Nanobody design against the helical face of HypA

A tryptophan on a helix, next to a phenylalanine, is the most distinctive residue of this site on HypA, a bacterial hydrogenase maturation factor. All structures and binding outcomes here are computed, not measured.

Target: MHELSLAQEIAHLVLNVAAQKGAKSVLRIELEIGELSFLSLEQVKFWLKACLEGTIASKAEVILLTVKPVVRCDSCGYEGDIQVEETEVLHFILPVLLCPGCGSDRVEVVQGRDCILRRIEVEV

Starting nanobody: QVQLVESGGGLVQAGGSLRLSCAASGFTFSSSVMYWYRQAPGKEREWVAAIDSSGGRAEYADSVKGRFTISRDNAKNTVYLQMNSLKPEDTAVYYCYVFRTEDYWGQGTQVTVSA

Predicted structure:
């Protein structure tokens, strides 16, 4: 389960950062969820709260923001937004990404694939 | 001291069943997500199942969905793994795991499924 594994990693990171800051509690956790991660925001939030239960972050407000994909084309040099094409095979998890400028499949995702811990707010 | 002690492993024929138990102590069990992992010889440890603190929500690896059931008894500080329709591919050491600021692993219990 990708959401559960991600929640574990985020929980470790939040608690490590909070400890480095000498925090007594964590008040807020802000995550950016890439649209191309295809993660369920509900499941990420659920499992993150579950993983933090009984810790100094157990009462933290969890804020999730989606991030649209940005690509760079290796063929024509386009850099910008992209529409996600619905050209998936039934057993594939990810769609095929094509450059909106030239149609090349040689695109690199520079934003919108990852989940990122944006910031935490703590009480010291 | 966090302690996780697995039991219930053994040798079983393909198609058979086993129930694993993990007795937990040294932390607030009723507020913890509990996990089962397994490691086959020569392979990396892989996640099998997880259950939330209330027992209301569980998740499974695709390879075990429909065959394995995770459950918990918060009064006994114990998490279980019911393994049905066992296959030789399920042969592994099974580990109980919890995250409480740090990672804690049990010693593991061996499950061997013969053809």
């Amino acid at each position: 389960m990708h959401e559960l594994s991600l929640a574990q990693e985020i929980a470790h990171l939040v608690l490590n950062v909070a400890a480095q800051k000498g925090a007594k509690s964590v008040l807020r956790i802000e995550l950016e969820i890439g649209e191309l991660s295809f993660l369920s925001l509900e499941q990420v939030k659920f499992w993150l709260k579950a993983c933090l239960e009984g810790t100094i972050a157990s009462k933290a407000e969890v804020i999730l923001l989606t991030v649209k994909p940005v690509v760079r084309c290796d063929s024509c040099g386009y850099e910008g937004d992209i529409q996600v094409e619905e050209t998936e095979v039934l057993h594939f998890i990810l769609p095929v990404l094509l450059c909106p400028g030239c149609g090349s499949d040689r695109v690199e995702v520079v934003q919108g694939r990852d989940c990122i811990l944006r910031r935490i707010e703590v009480e010291v | 001291q966090v302690q996780l002690v697995e039991s219930g492993g053994g040798l079983v024929q393909a198609g058979g069943s086993l129930r694993l138990s993990c007795a937990a102590s040294g932390f607030t069990f009723s507020s913890s997500v509990m996990y089962w992992y397994r490691q086959a010889p020569g392979k990396e440890r892989e996640w099998v199942a997880a259950i939330d603190s209330s027992g209301g929500r569980a998740e499974y690896a695709d390879s075990v969905k429909g065959r394995f059931t995770i459950s918990r008894d918060n009064a006994k500080n114990t998490v279980y793994l019911q393994m049905n329709s066992l296959k030789p591919e399920d042969t592994a050491v099974y580990y109980c795991y919890v995250f409480r600021t740090e990672d804690y692993w049990g010693q593991g219990t061996q499950v061997t499924v013969s053809a």

Numbering is sequential along each chain, not an antibody scheme. The binder's V33, D52 and E59 lie against target W47, while its CDR3 reaches target Q8 and H12. Every change is in the binder, and each variant is compared with the parent sequence, the best design so far.

1. S31K/E102K. S31 in CDR1 grazes target E53 and G54; E102 in CDR3 has no lasting contact. Predicted affinity increases, and both changes are kept. K31 only brushes target E53 and K102 touches nothing steadily, so contacts do not explain the gain.

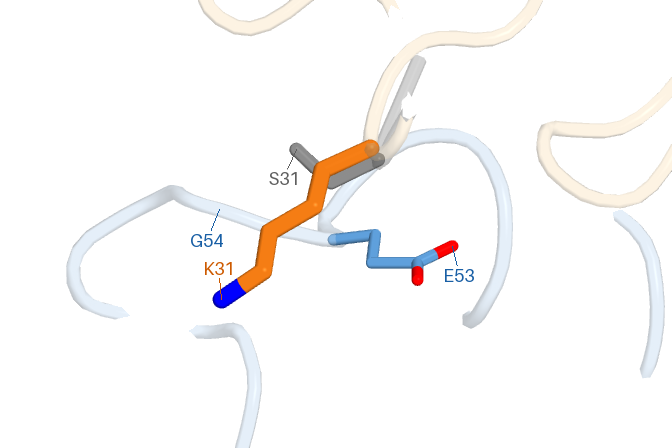
S31K near target E53 and G54, with the old side chain gray, the new one orange and target residues blue. The close-ups each come from a single predicted structure, whose polar contacts are dashed; the description keeps to bonds found in a majority of the models.

2. Y35L/F99L/D103E. Y35 in CDR1 rests on target L4 and Q8; in CDR3, F99 covers target H12 and L15, and D103 skims H12. The variant is predicted to bind worse. E103 meets H12 and L99 trades L15 for A11, but L35 loses L4, suggesting that leucine is too short there.

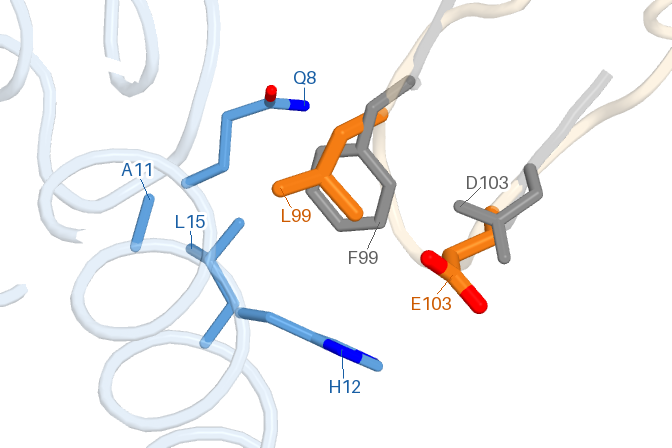
F99L and D103E with target Q8, A11, H12 and L15.

3. Y35R/R100I. Y35 contacts target L4 and Q8, and R100 in CDR3 hydrogen-bonds to the backbone of target E53 and G54. Predicted binding is reduced. R35 keeps both neighbors and hydrogen-bonds to Q8, but I100 loses contact, probably because its side chain cannot donate a hydrogen bond.

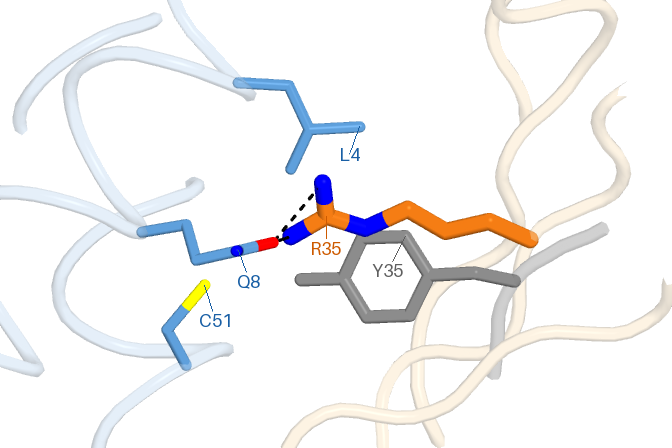
Y35R with target L4, Q8 and C51.

4. Y35R/S53Y. Y35 sits on target L4 and Q8, and S53 in CDR2 hydrogen-bonds to target E53. The predicted effect is strongly negative, and no reliable binding geometry emerges. R35 was accommodated in variant 3, so crowding by Y53 is plausible, though not isolated.

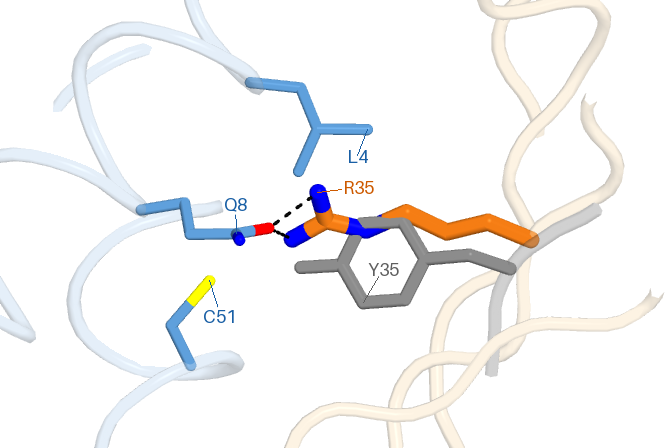
Y35R beside target L4, Q8 and C51.

5. R57K/F99L/R100F. R57 in CDR2 forms a salt bridge with target E42 and lies over F46 and W47. F99 covers target H12 and L15, and R100 bonds to the target backbone. Predicted affinity decreases sharply. K57 bonds to target Q43 instead of E42, and F100 makes only glancing contact. Losing both arginines' polar links probably outweighs L99 reaching target A11 and binder Y37 bonding to target Q8.

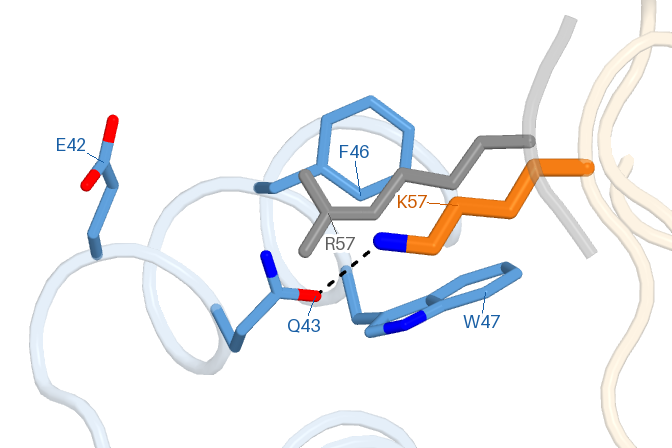
R57K with target E42, Q43, F46 and W47.

6. K31N/D52M/F99T. K31 brushes target E53, D52 in CDR2 lies against target F46 and W47, and F99 contacts target H12 and L15. The combination is computed to be very unfavorable. The complex is too uncertain to read, though disturbing both aromatic patches at once may be responsible.

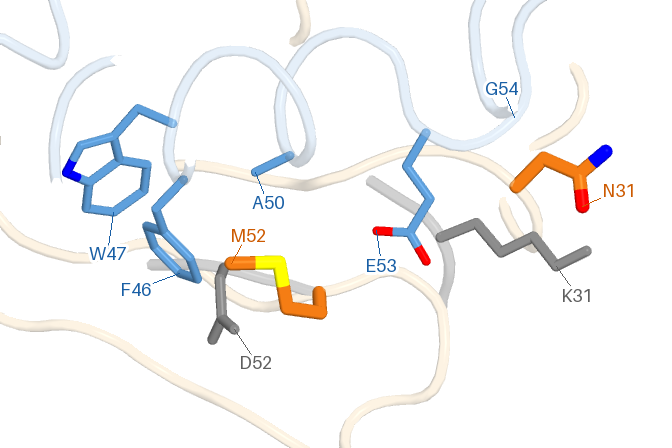
D52M and K31N with target F46, W47, A50, E53 and G54.

7. K31S/F99M/D103R. K31 and D103 only graze target E53 and H12, respectively, while F99 covers H12 and L15. Predicted binding is improved, and this becomes the parent sequence, with K102 retained. The restored S31 rests on target E53, M99 spans target Q8, A11 and H12, and R103 lies on H12 and forms a salt bridge with target E9. Charge pairing and a flexible methionine may both help.

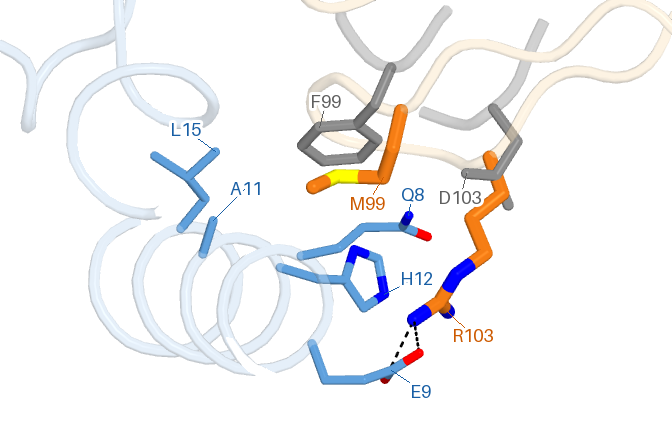
F99M and D103R with target Q8, E9, A11, H12 and L15.

8. Y35L/S53T/Y97H. In the new parent sequence, Y35 and CDR3's Y97 both hydrogen-bond to target Q8, and S53 bonds to target E53. Predicted affinity decreases. T53 keeps its bond, but L35 and H97 hardly reach Q8, which points to the lost tyrosines.

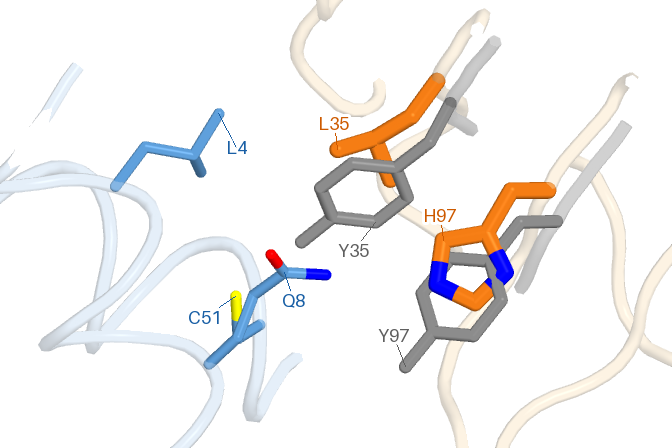
Y35L and Y97H with target L4, Q8 and C51.

9. Y35F/Y97G/T101S. Both tyrosines bond to target Q8, and T101 in CDR3 skims target H12 and N16. This variant is predicted to bind much worse. F35 touches Q8 without a hydroxyl to offer, G97 loses contact, and S101 grazes target L15. Binder Y37 picks up a bond to Q8, apparently a poor replacement.

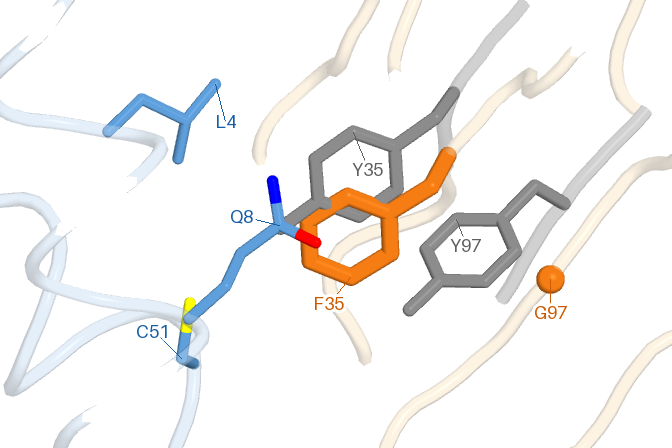
Y35F and Y97G with target L4, Q8 and C51.

10. S53T/M99L. S53 bonds to target E53, and M99 spans target Q8, A11 and H12. These conservative changes are computed to be highly unfavorable. T53 retains its bond and L99 loses A11. Branched side chains may fit poorly, but the contacts hardly account for so large a drop.

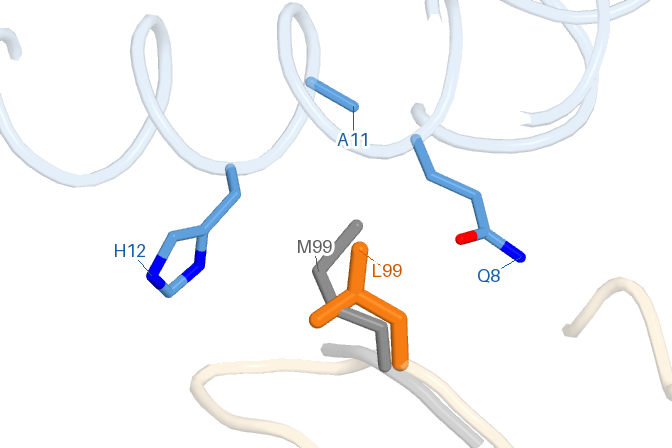
M99L with target Q8, A11 and H12.

11. T101D/R103E. T101 lightly touches target H12 and N16, while R103 pairs with target E9. Predicted binding is greatly reduced. Neither new acid holds a contact, and Y35's bond to target Q8 also disappears. Repulsion from E9 could be displacing CDR3.

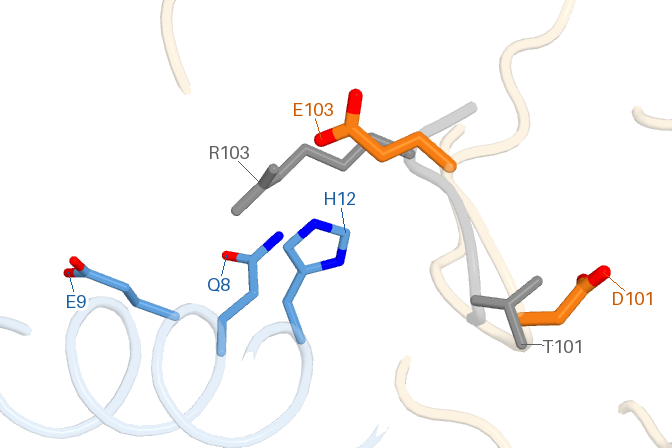
R103E and T101D with target Q8, E9 and H12.

12. S31T/Y35K/Y97D. S31 rests on target E53, and the tyrosines lie against target Q8 and bond to it. Predicted affinity decreases steeply. T31 keeps its contact and K35 still bonds to Q8, but the ring packing is gone and D97 is disengaged. A hydrogen bond alone seems insufficient.

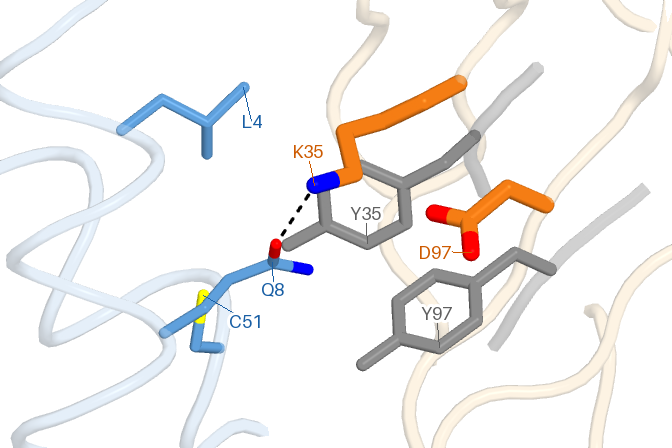
Y35K and Y97D with target L4, Q8 and C51.

13. T101G/R103E. T101 skims target H12 and N16, and R103 bridges to target E9. The predicted effect is heavily negative, with no dependable placement of the binder. As in variant 11, the charge reversal is suspect, and glycine may also loosen the loop.

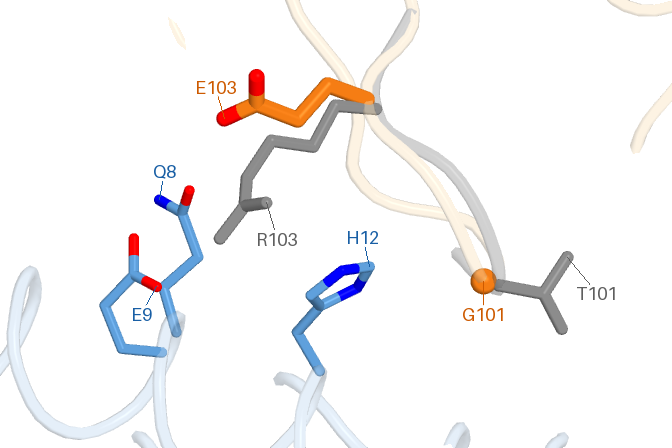
R103E and T101G laid onto the parent's pose, with target Q8, E9 and H12.

14. M99F/T101G/K102R. M99 contacts target Q8, A11 and H12, T101 grazes the same helix, and K102 has no steady partner. The variant is predicted to bind far worse. Its docking is unresolved, so contacts offer no explanation.

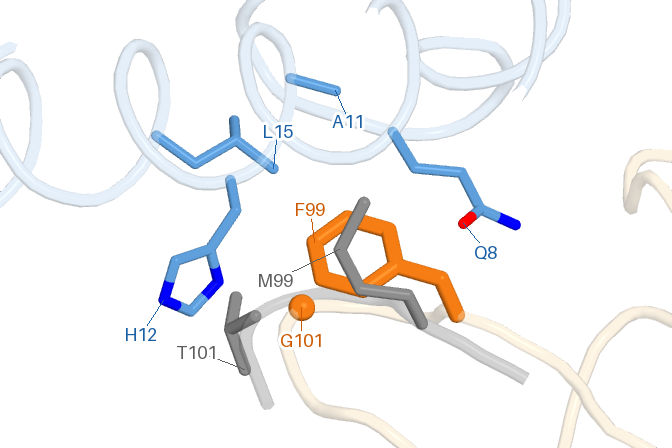
M99F and T101G with target Q8, A11, H12 and L15.

15. S31N/Y97L/R103Y. S31 meets target E53, Y97 bonds to target Q8, and R103 pairs with target E9. Predicted binding is markedly reduced. N31 and L97 make only faint contact, while Y103 lies on target Q8 and H12. Binder Y37 bonds to Q8 as Y35 stops doing so. The lost salt bridge and original tyrosine bonds probably both matter.

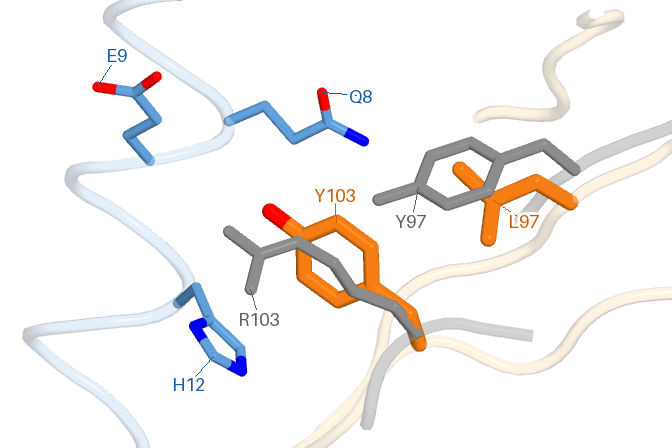
R103Y and Y97L with target Q8, E9 and H12.

16. M99F/T101G. M99 spans target Q8, A11 and H12, and T101 brushes H12 and N16. Predicted affinity decreases greatly, so variant 14's drop does not require K102R. F99 touches only H12, and G101 nothing steadily. Earlier parent sequences tolerated F99, so it may fit poorly only with these CDR3 neighbors, or glycine may be the problem.

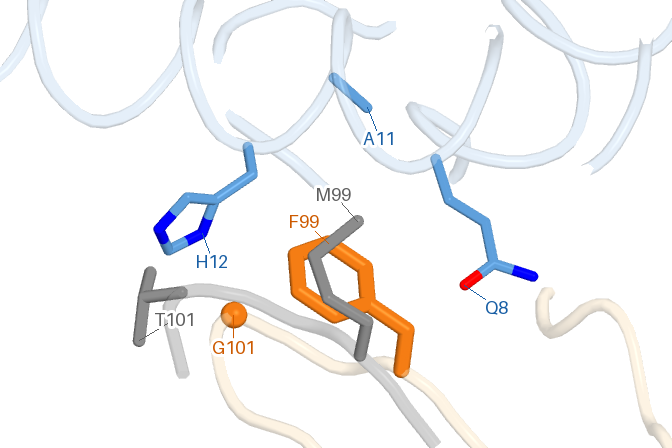
M99F and T101G with target Q8, A11 and H12.

17. M99E/R103E. M99 lies along the target helix at Q8, A11 and H12, and R103 reaches target E9. The pair is computed to be very unfavorable and yields no trustworthy complex. Added negative charge near E9 is a likely cause.

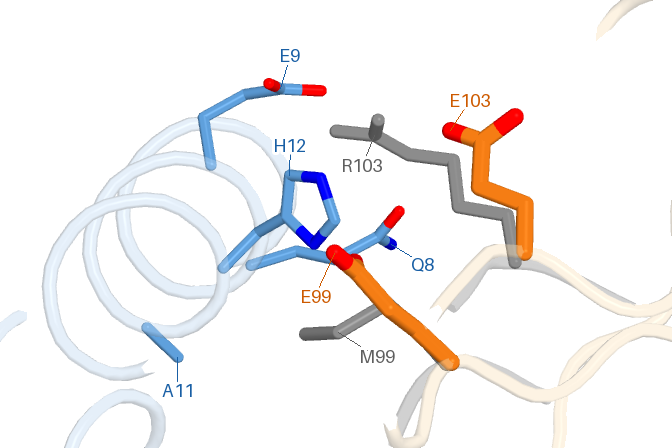
M99E and R103E laid onto the parent's pose, with target Q8, E9, A11 and H12.

18. Y35F/Y97N. Both tyrosines hydrogen-bond to target Q8. The predicted effect is strongly negative, and the binder's position is uncertain. Phenylalanine lacks the hydroxyl and asparagine is much shorter, so Q8 probably loses its partners.

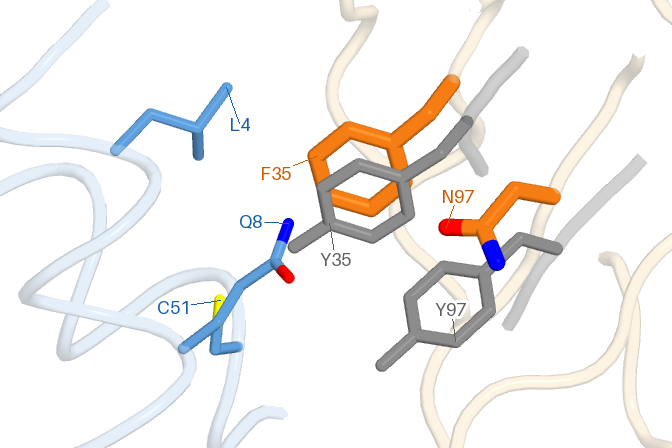
Y35F and Y97N with target L4, Q8 and C51.

The best design is variant 7, which differs from the start by F99M/E102K/D103R. It is predicted to bind far better than the start, with a moderately confident modelled interface.

Final nanobody: QVQLVESGGGLVQAGGSLRLSCAASGFTFSSSVMYWYRQAPGKEREWVAAIDSSGGRAEYADSVKGRFTISRDNAKNTVYLQMNSLKPEDTAVYYCYVMRTKRYWGQGTQVTVSA

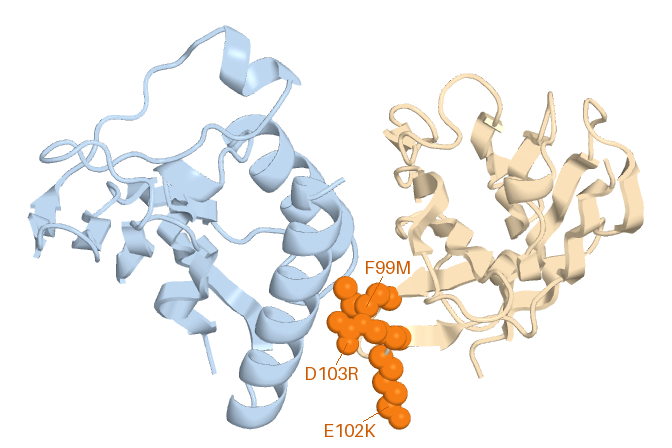
The final complex, with the target pale blue, the binder pale orange and side chains that differ from the start as orange spheres.

Since every variant combines changes, single-position preferences are inferences. The predictions favor tyrosines at binder positions 35 and 97, supplying both rings and hydroxyls to target Q8. They favor flexible, unbranched methionine at 99 beside target A11 and H12, and arginines at 57, 100 and 103 for target E42, the E53 backbone and E9, respectively. A small serine at 53 suits target E53. Binder V33, W47, D52 and E59 cover the largely hydrophobic surface of target M1, L4, F46 and W47, although these positions are little explored or untested.

The predictions argue against replacing the tyrosines, putting hydrophobic residues at 100, placing acids at 99 or 103, or introducing glycine into CDR3.